Designing a minibinder against a RelE/StbE family toxin

The binder covers a mostly helical surface of its target, a bacterial mRNA interferase toxin of the RelE/StbE family, from a type II toxin-antitoxin system. Two helices of the 93-residue minibinder lie across this patch of hydrophobic and charged side chains.

Target sequence: MKIAWSSKARIDLHDIFDYILQENPAAAAKVLEGIEQATLKLADHPGLAKPGRVENTRELVIHGLPYILPYCTKGDTVTIIRVMHTSRKWPD

Starting binder: QEEEEEEEKEITAIKYFRQRKKISKTIARYERKLEEEEEEEEEEEEEEEEIERTRSTIKLLKIAMKILDRFYADFESYFSKEALAAAKAAAAQ

A model of the two together, with the target as the first chain:
């Protein structure tokens, strides 16, 4: 399956990376790598995660990181809707 | 909705160029740190560990840059050369 990213998810990713980069560049790089690896798993197994808080979405908890990926699946495409910290309210 | 999504695409392009610039500066800073550590080479176990941490960080940041570029490549296809140039200029400010 194919991975697509919403504009808001791209903004989320940039903001998260920028925030961590200021304090710990190695950690920032590892977070980005972990998020990419999680999306590769979704491409292979789009039903991997539990149903999400929003109708017709699923939420993948990224192992070892305090982030979740709300996503949806249409046809052959998995769309990442947001990248958010596990404590953050969604869909807010 | 479509208008909001287009605005968000412009924002992500600006953030991408700014972030790429920040990563490059950080790599350069760590490369200078590595050069200084190697020039001050003393046979101390703790300094060898710091050198390896610095090397590892540089490697991770270069990988992160490649990931960021791949992530942006599909998104970049939506923009004209003029729009990309404008986003790059805005990011420089």
């Amino acid at each position: 399956m194919k991975i697509a990213w919403s504009s808001k998810a791209r903004i989320d990713l940039h903001d998260i990376f920028d925030y961590i980069l200021q304090e710990n560049p190695a950690a920032a790089a590892k977070v980005l790598e972990g998020i990419e690896q999680a999306t590769l798993k979704l491409a292979d197994h789009p039903g991997l995660a539990k149903p999400g808080r929003v109708e017709n979405t699923r939420e993948l908890v990224i192992h070892g990181l305090p982030y979740i990926l709300p996503y949806c699946t249409k046809g052959d495409t998995v769309t990442i809707i947001r990248v958010m910290h596990t404590s953050r309210k969604w869909p807010d | 909705q479509e208008e909001e999504e287009e605005e968000e695409k412009e924002i992500t392009a600006i953030k991408y160029f700014r972030q790429r610039k920040k990563i490059s500066k950080t790599i350069a800073r760590y490369e200078r740190k590595l050069e200084e550590e190697e020039e001050e080479e003393e046979e101390e176990e703790e300094e060898e560990e710091e050198i390896e941490r610095t090397r590892s960080t540089i490697k991770l940041l270069k990988i992160a840059m490649k990931i960021l570029d791949r992530f942006y490549a599909d998104f970049e296809s939506y923009f004209s050369k003029e729009a990309l140039a404008a986003a790059k200029a805005a990011a420089a400010q």

All structures here are generated by a model, and all effects on binding are predicted from them, not measured.

Round 1. What does L61K/F75L, in the binder's second helix, do to the starting design?

Result: Predicted affinity falls sharply. Leu61 originally rests on target Pro25 and Phe75 on target Arg10, and the variant cannot be placed reliably. A charge at a hydrophobic contact may be costly, but so may losing the aromatic ring.

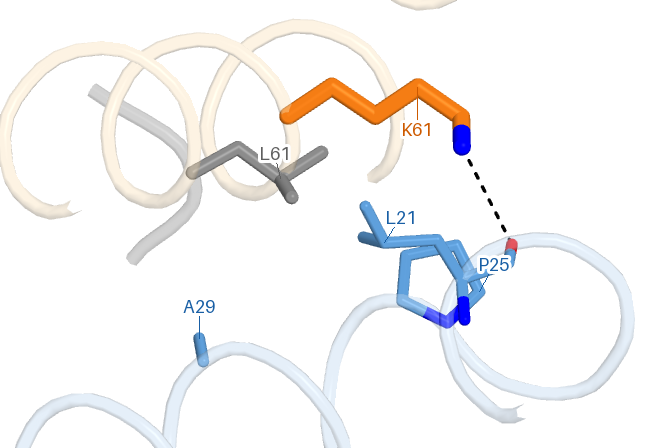
L61K near target Leu21, Pro25 and Ala29, with the old side chain gray, the new one orange and target residues blue. The close-ups each come from a single predicted structure, whose polar contacts are dashed; the text follows the consensus of the predictions, so the two can differ.

Round 2. How does T12K/L68S, one mutation in each helix, compare with the start?

Result: It scores far below it. Thr12 had touched target Arg10, and Leu68 target His14, but now no dependable binding arrangement emerges. Lysine may repel the arginine, while serine offers less hydrophobic surface.

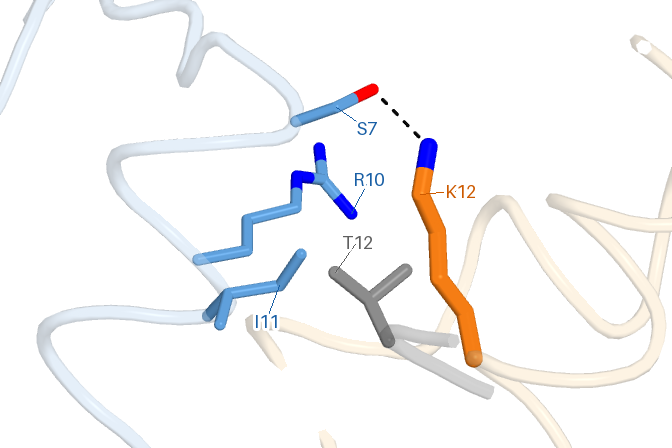
T12K beside target Ser7, Arg10 and Ile11.

Round 3. What follows from Q19E/K22E/I23M in the first helix?

Result: The variant is predicted to bind more weakly than the start. Gln19's hydrogen bond to target Asp18 becomes a meeting of like charges, and position 22 loses its salt bridge to the same aspartate. Met23 keeps target Phe17 and adds Leu21, apparently too little to offset the charge mismatch.

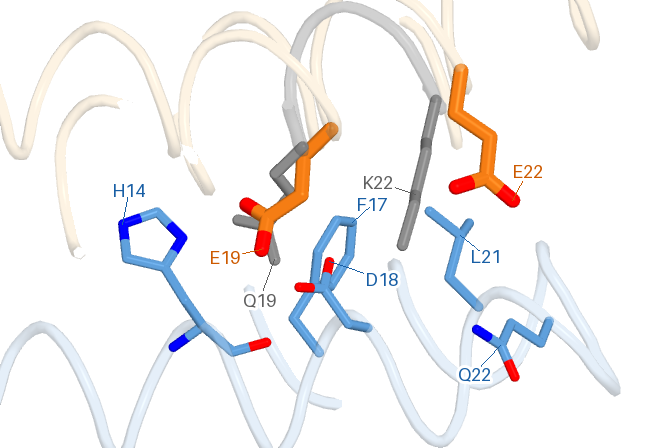
Q19E/K22E with target His14, Phe17, Asp18 and Leu21.

Round 4. How does the starting design respond to I11V/Q19A/L68A?

Result: The combination is predicted to be severely damaging. It shortens side chains that met target Ile11, His14 and Phe17 and removes Gln19's hydrogen-bonding amide. The modelled complex is too uncertain to show which loss matters.

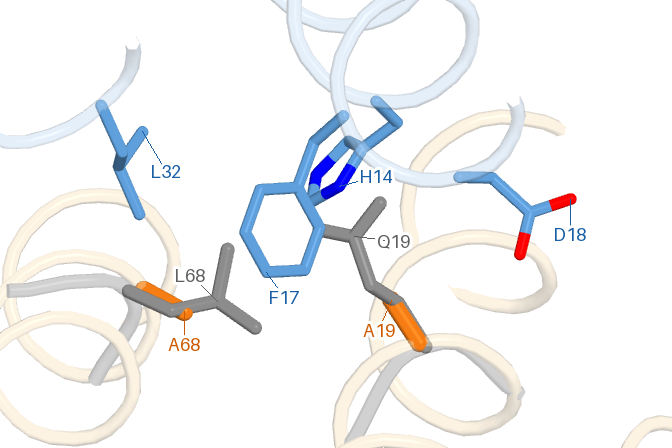
Q19A/L68A with target His14, Phe17, Asp18 and Leu32.

Round 5. What happens with T12V/D74A?

Result: Predicted affinity rises, and this becomes the best design so far. Where Thr12 met only target Arg10, Val12 also reaches Ser7 and Ile11, suggesting that a methyl suits this spot better than a hydroxyl. Binder Asp74 had no steady partner and Ala74 just grazes target Arg10, though neither mutation is tested alone.

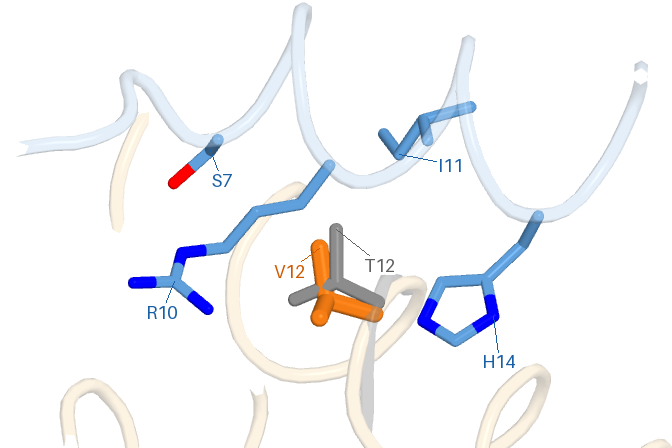
T12V among target Ser7, Arg10, Ile11 and His14.

Round 6. With that pair carried forward, how does E8D/Q19R/I67L fare?

Result: It is much less likely to bind, by the model. Previously Glu8 met target Lys8 and Ile11, Gln19 hydrogen-bonded to target His14, and Ile67 lay against target Leu32, Glu33 and Glu36. Arginine may be too bulky at 19, but the new contacts cannot be established.

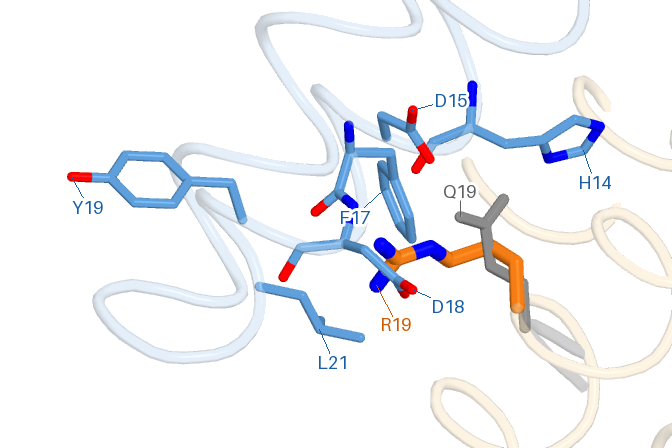
Q19R overlaid on the earlier design's pose, near target His14, Asp15, Phe17 and Asp18.

Round 7. What does E8Q do by itself?

Result: It is predicted to be tolerated, with about the same standing, and is not kept. Gln8 retains target Lys8 and Ile11 and adds Ser7. The binder's negative charge here seems dispensable despite the nearby lysine.

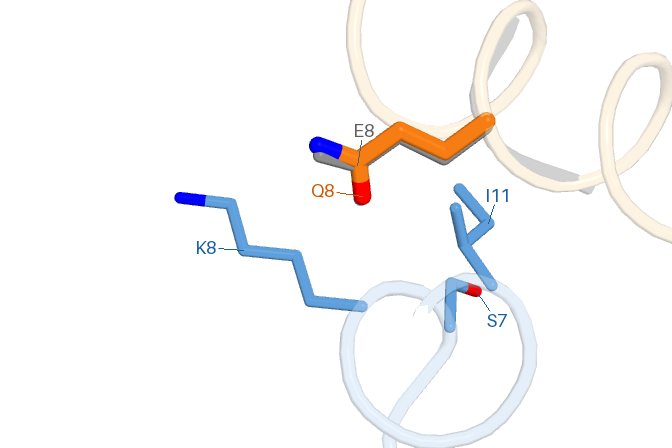
E8Q beside target Ser7, Lys8 and Ile11.

Round 8. Where does K22R/I67V place the design?

Result: It scores below the best design so far. Arg22 preserves the salt bridge to target Asp18 and adds contact with Leu21, while Val67 holds target Leu32 and Glu36 but loses Glu33. Binder Phe71 also leaves target Leu32, so thinner packing along the second helix is a plausible cause.

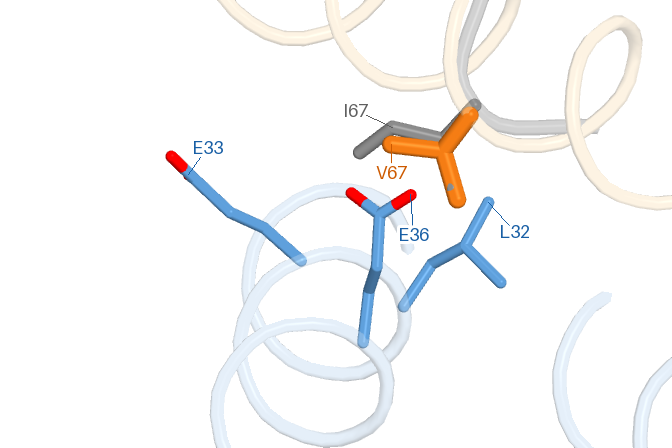
I67V against target Leu32, Glu33 and Glu36.

Round 9. What is the effect of V12Q/F75E?

Result: Binding is predicted to be far weaker, and the model finds no convincing placement. Val12 and Phe75 both lay against target Arg10. Although glutamate could in principle pair with arginine, this area may prefer nonpolar cover.

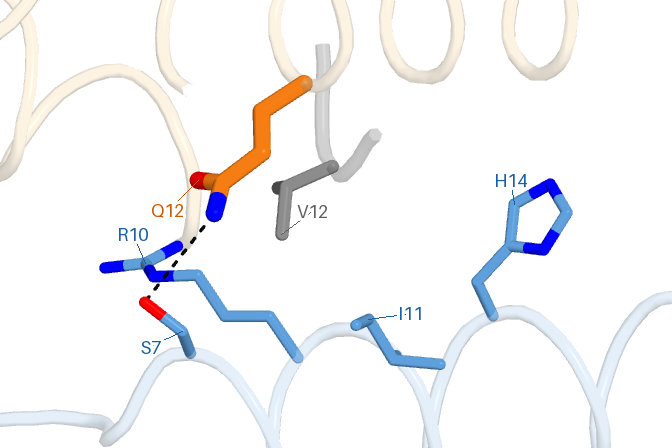
V12Q with target Ser7, Arg10, Ile11 and His14.

Round 10. How does the single mutation Q19S compare?

Result: It is predicted to be strongly advantageous and is carried forward. In the preceding best design, Gln19 hydrogen-bonds to the side chain and backbone of target His14. Ser19 gives up the backbone bond but links target His14 and Asp18. A small hydroxyl probably fits between the helices more comfortably than a long amide.

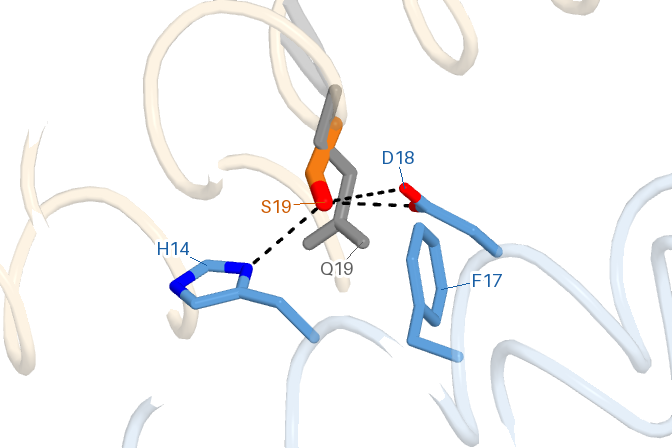
Q19S with target His14, Phe17 and Asp18.

Round 11. What does K9R/L61F do to the Ser19 design?

Result: Predicted affinity falls steeply. Position 9 only brushes target Ser7 either way. Phe61 extends beyond target Pro25 to Leu21 and Ala29, but binder Thr26 and Tyr30 lose Pro25, and Thr57 loses target Ala26. The larger ring may wedge its neighbours away.

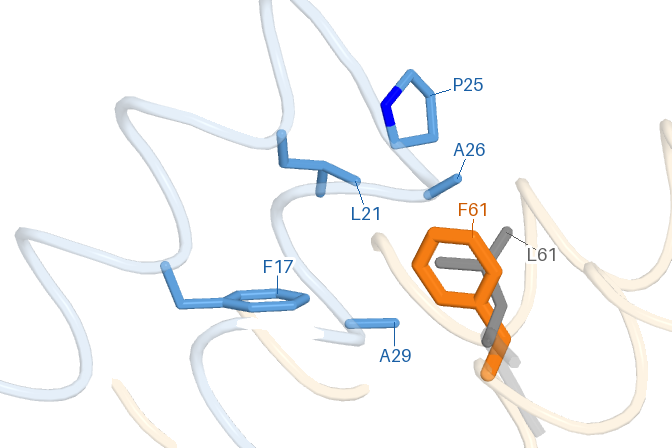
L61F among target Phe17, Leu21, Pro25, Ala26 and Ala29.

Round 12. How does V12K/Y16S turn out?

Result: It scores far below the best design so far, with no trustworthy bound structure. Val12 had covered target Ser7, Arg10 and Ile11, and Tyr16 had leaned on target His14. Lysine beside Arg10 is again suspect, although again it comes with a second mutation.

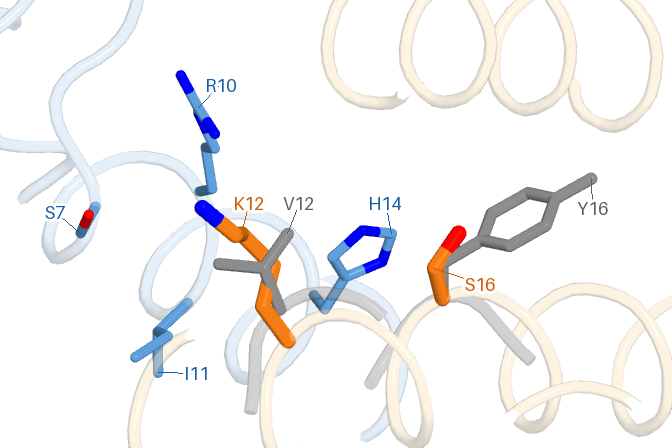
V12K/Y16S near target Ser7, Arg10, Ile11 and His14.

Round 13. What comes of E8L/Y16A/Y72F?

Result: The variant is predicted to bind more tightly, and all three mutations are kept. Leu8 maintains contact with target Ser7 and Lys8, Ala16 still meets target His14, and position 72 loses a marginal touch on target Arg10. Elsewhere, binder Glu5 gains a hydrogen bond to target Ser7, and Lys15 settles against target Ile11 and Asp15. The first helix may sit better, but no single mutation can take the credit.

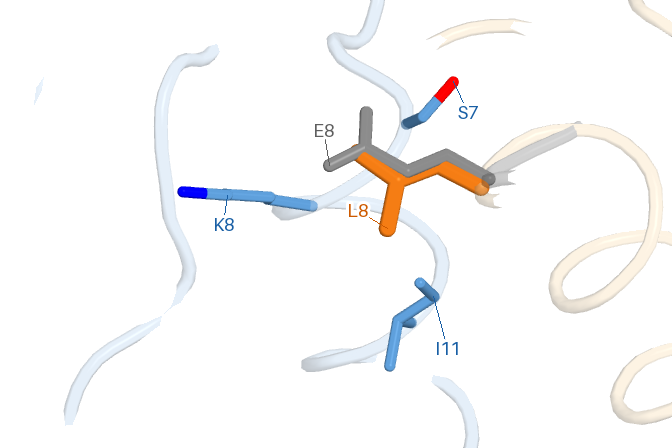
E8L beside target Ser7, Lys8 and Ile11.

Round 14. What does F71Q do to this design?

Result: Predicted affinity is essentially unchanged, so Phe71 stays. Glutamine keeps the contacts with target Trp5 and Leu13 and the backbone hydrogen bond with Arg10. It loses target Leu32 and Glu36 but forms another hydrogen bond to Arg10, which may compensate.

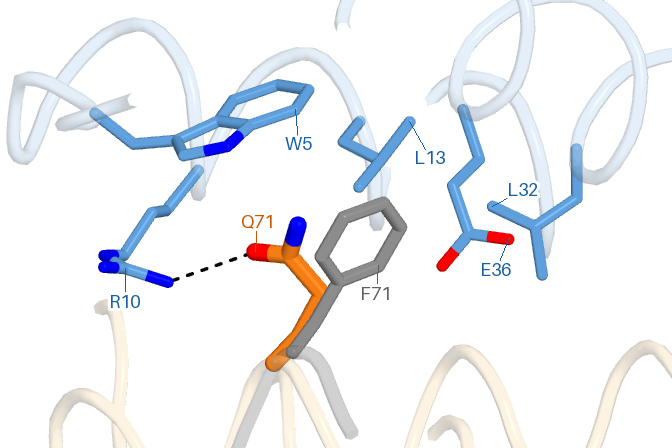
F71Q among target Trp5, Arg10, Leu13, Leu32 and Glu36.

Round 15. How does the design take A16L/T26I/R29M?

Result: The set is predicted to be highly damaging. Leu16 still touches target His14, Ile26 still touches target Leu21 and Pro25, and position 29 loses only a faint contact with Pro25. Binder Lys15 and Ser19 lose packing against target Asp15 and His14, respectively, but these modest shifts do not explain so large a drop.

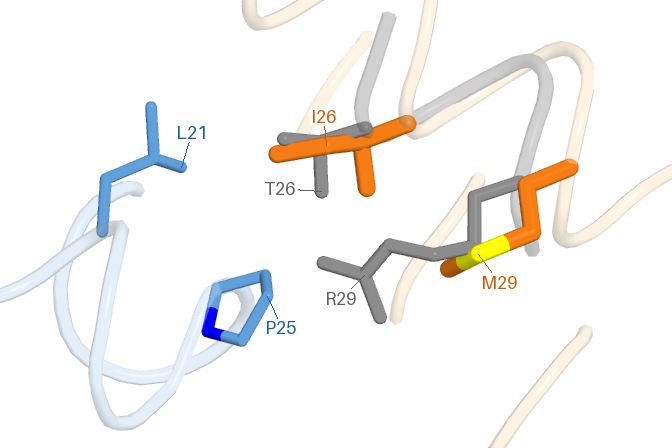
T26I/R29M near target Leu21 and Pro25.

Round 16. What about V12Y/S19Y/R70T?

Result: By the model, binding becomes far less likely, and the binder has no well-defined position. Large rings replace compact Val12, by target Arg10, and Ser19, by target His14 and Asp18, while Arg70's salt bridge to target Glu36 is removed. Crowding and the lost charge pair could both contribute.

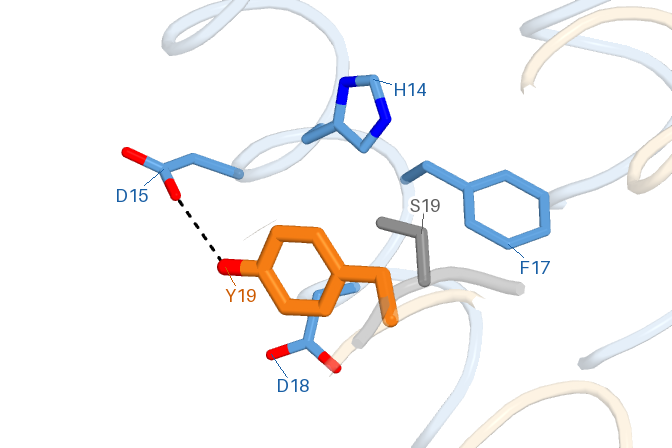
S19Y with target His14, Asp15, Phe17 and Asp18.

The best design overall comes from round 13 and carries E8L/T12V/Y16A/Q19S/Y72F/D74A. It scores far above the start, with a confidently predicted interface.

Final binder: QEEEEEELKEIVAIKAFRSRKKISKTIARYERKLEEEEEEEEEEEEEEEEIERTRSTIKLLKIAMKILDRFFAAFESYFSKEALAAAKAAAAQ

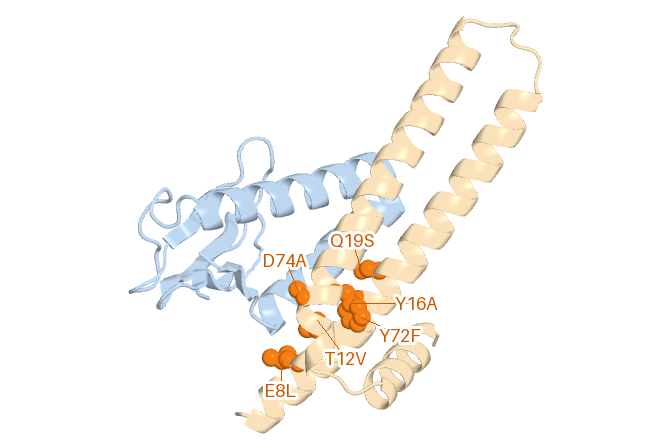
The final complex, with the target pale blue, the binder pale orange and side chains that differ from the start as orange spheres.

On the binder's first helix, the predictions favor a small hydrogen-bonding residue at 19, facing target His14 and Asp18; serine there is the only gain isolated by a single mutation. They also favor compact, nonpolar Val12 against target Ser7, Arg10 and Ile11, with Lys15 and Lys22 pairing with target Asp15 and Asp18. Position 8 needs no charge, and alanine suffices at 16.

On the second helix, the favored design keeps Leu61 on target Pro25, Ile67 and Leu68 around target Leu32, Phe75 on target Arg10, and Arg70 paired with target Glu36. Position 71 accepts phenylalanine or glutamine. Judging from combined mutations, the predictions argue against acids facing target Asp18, long polar or bulky residues at 12, large residues at 19, lysine or phenylalanine at 61, and shorter side chains at 67 and 68.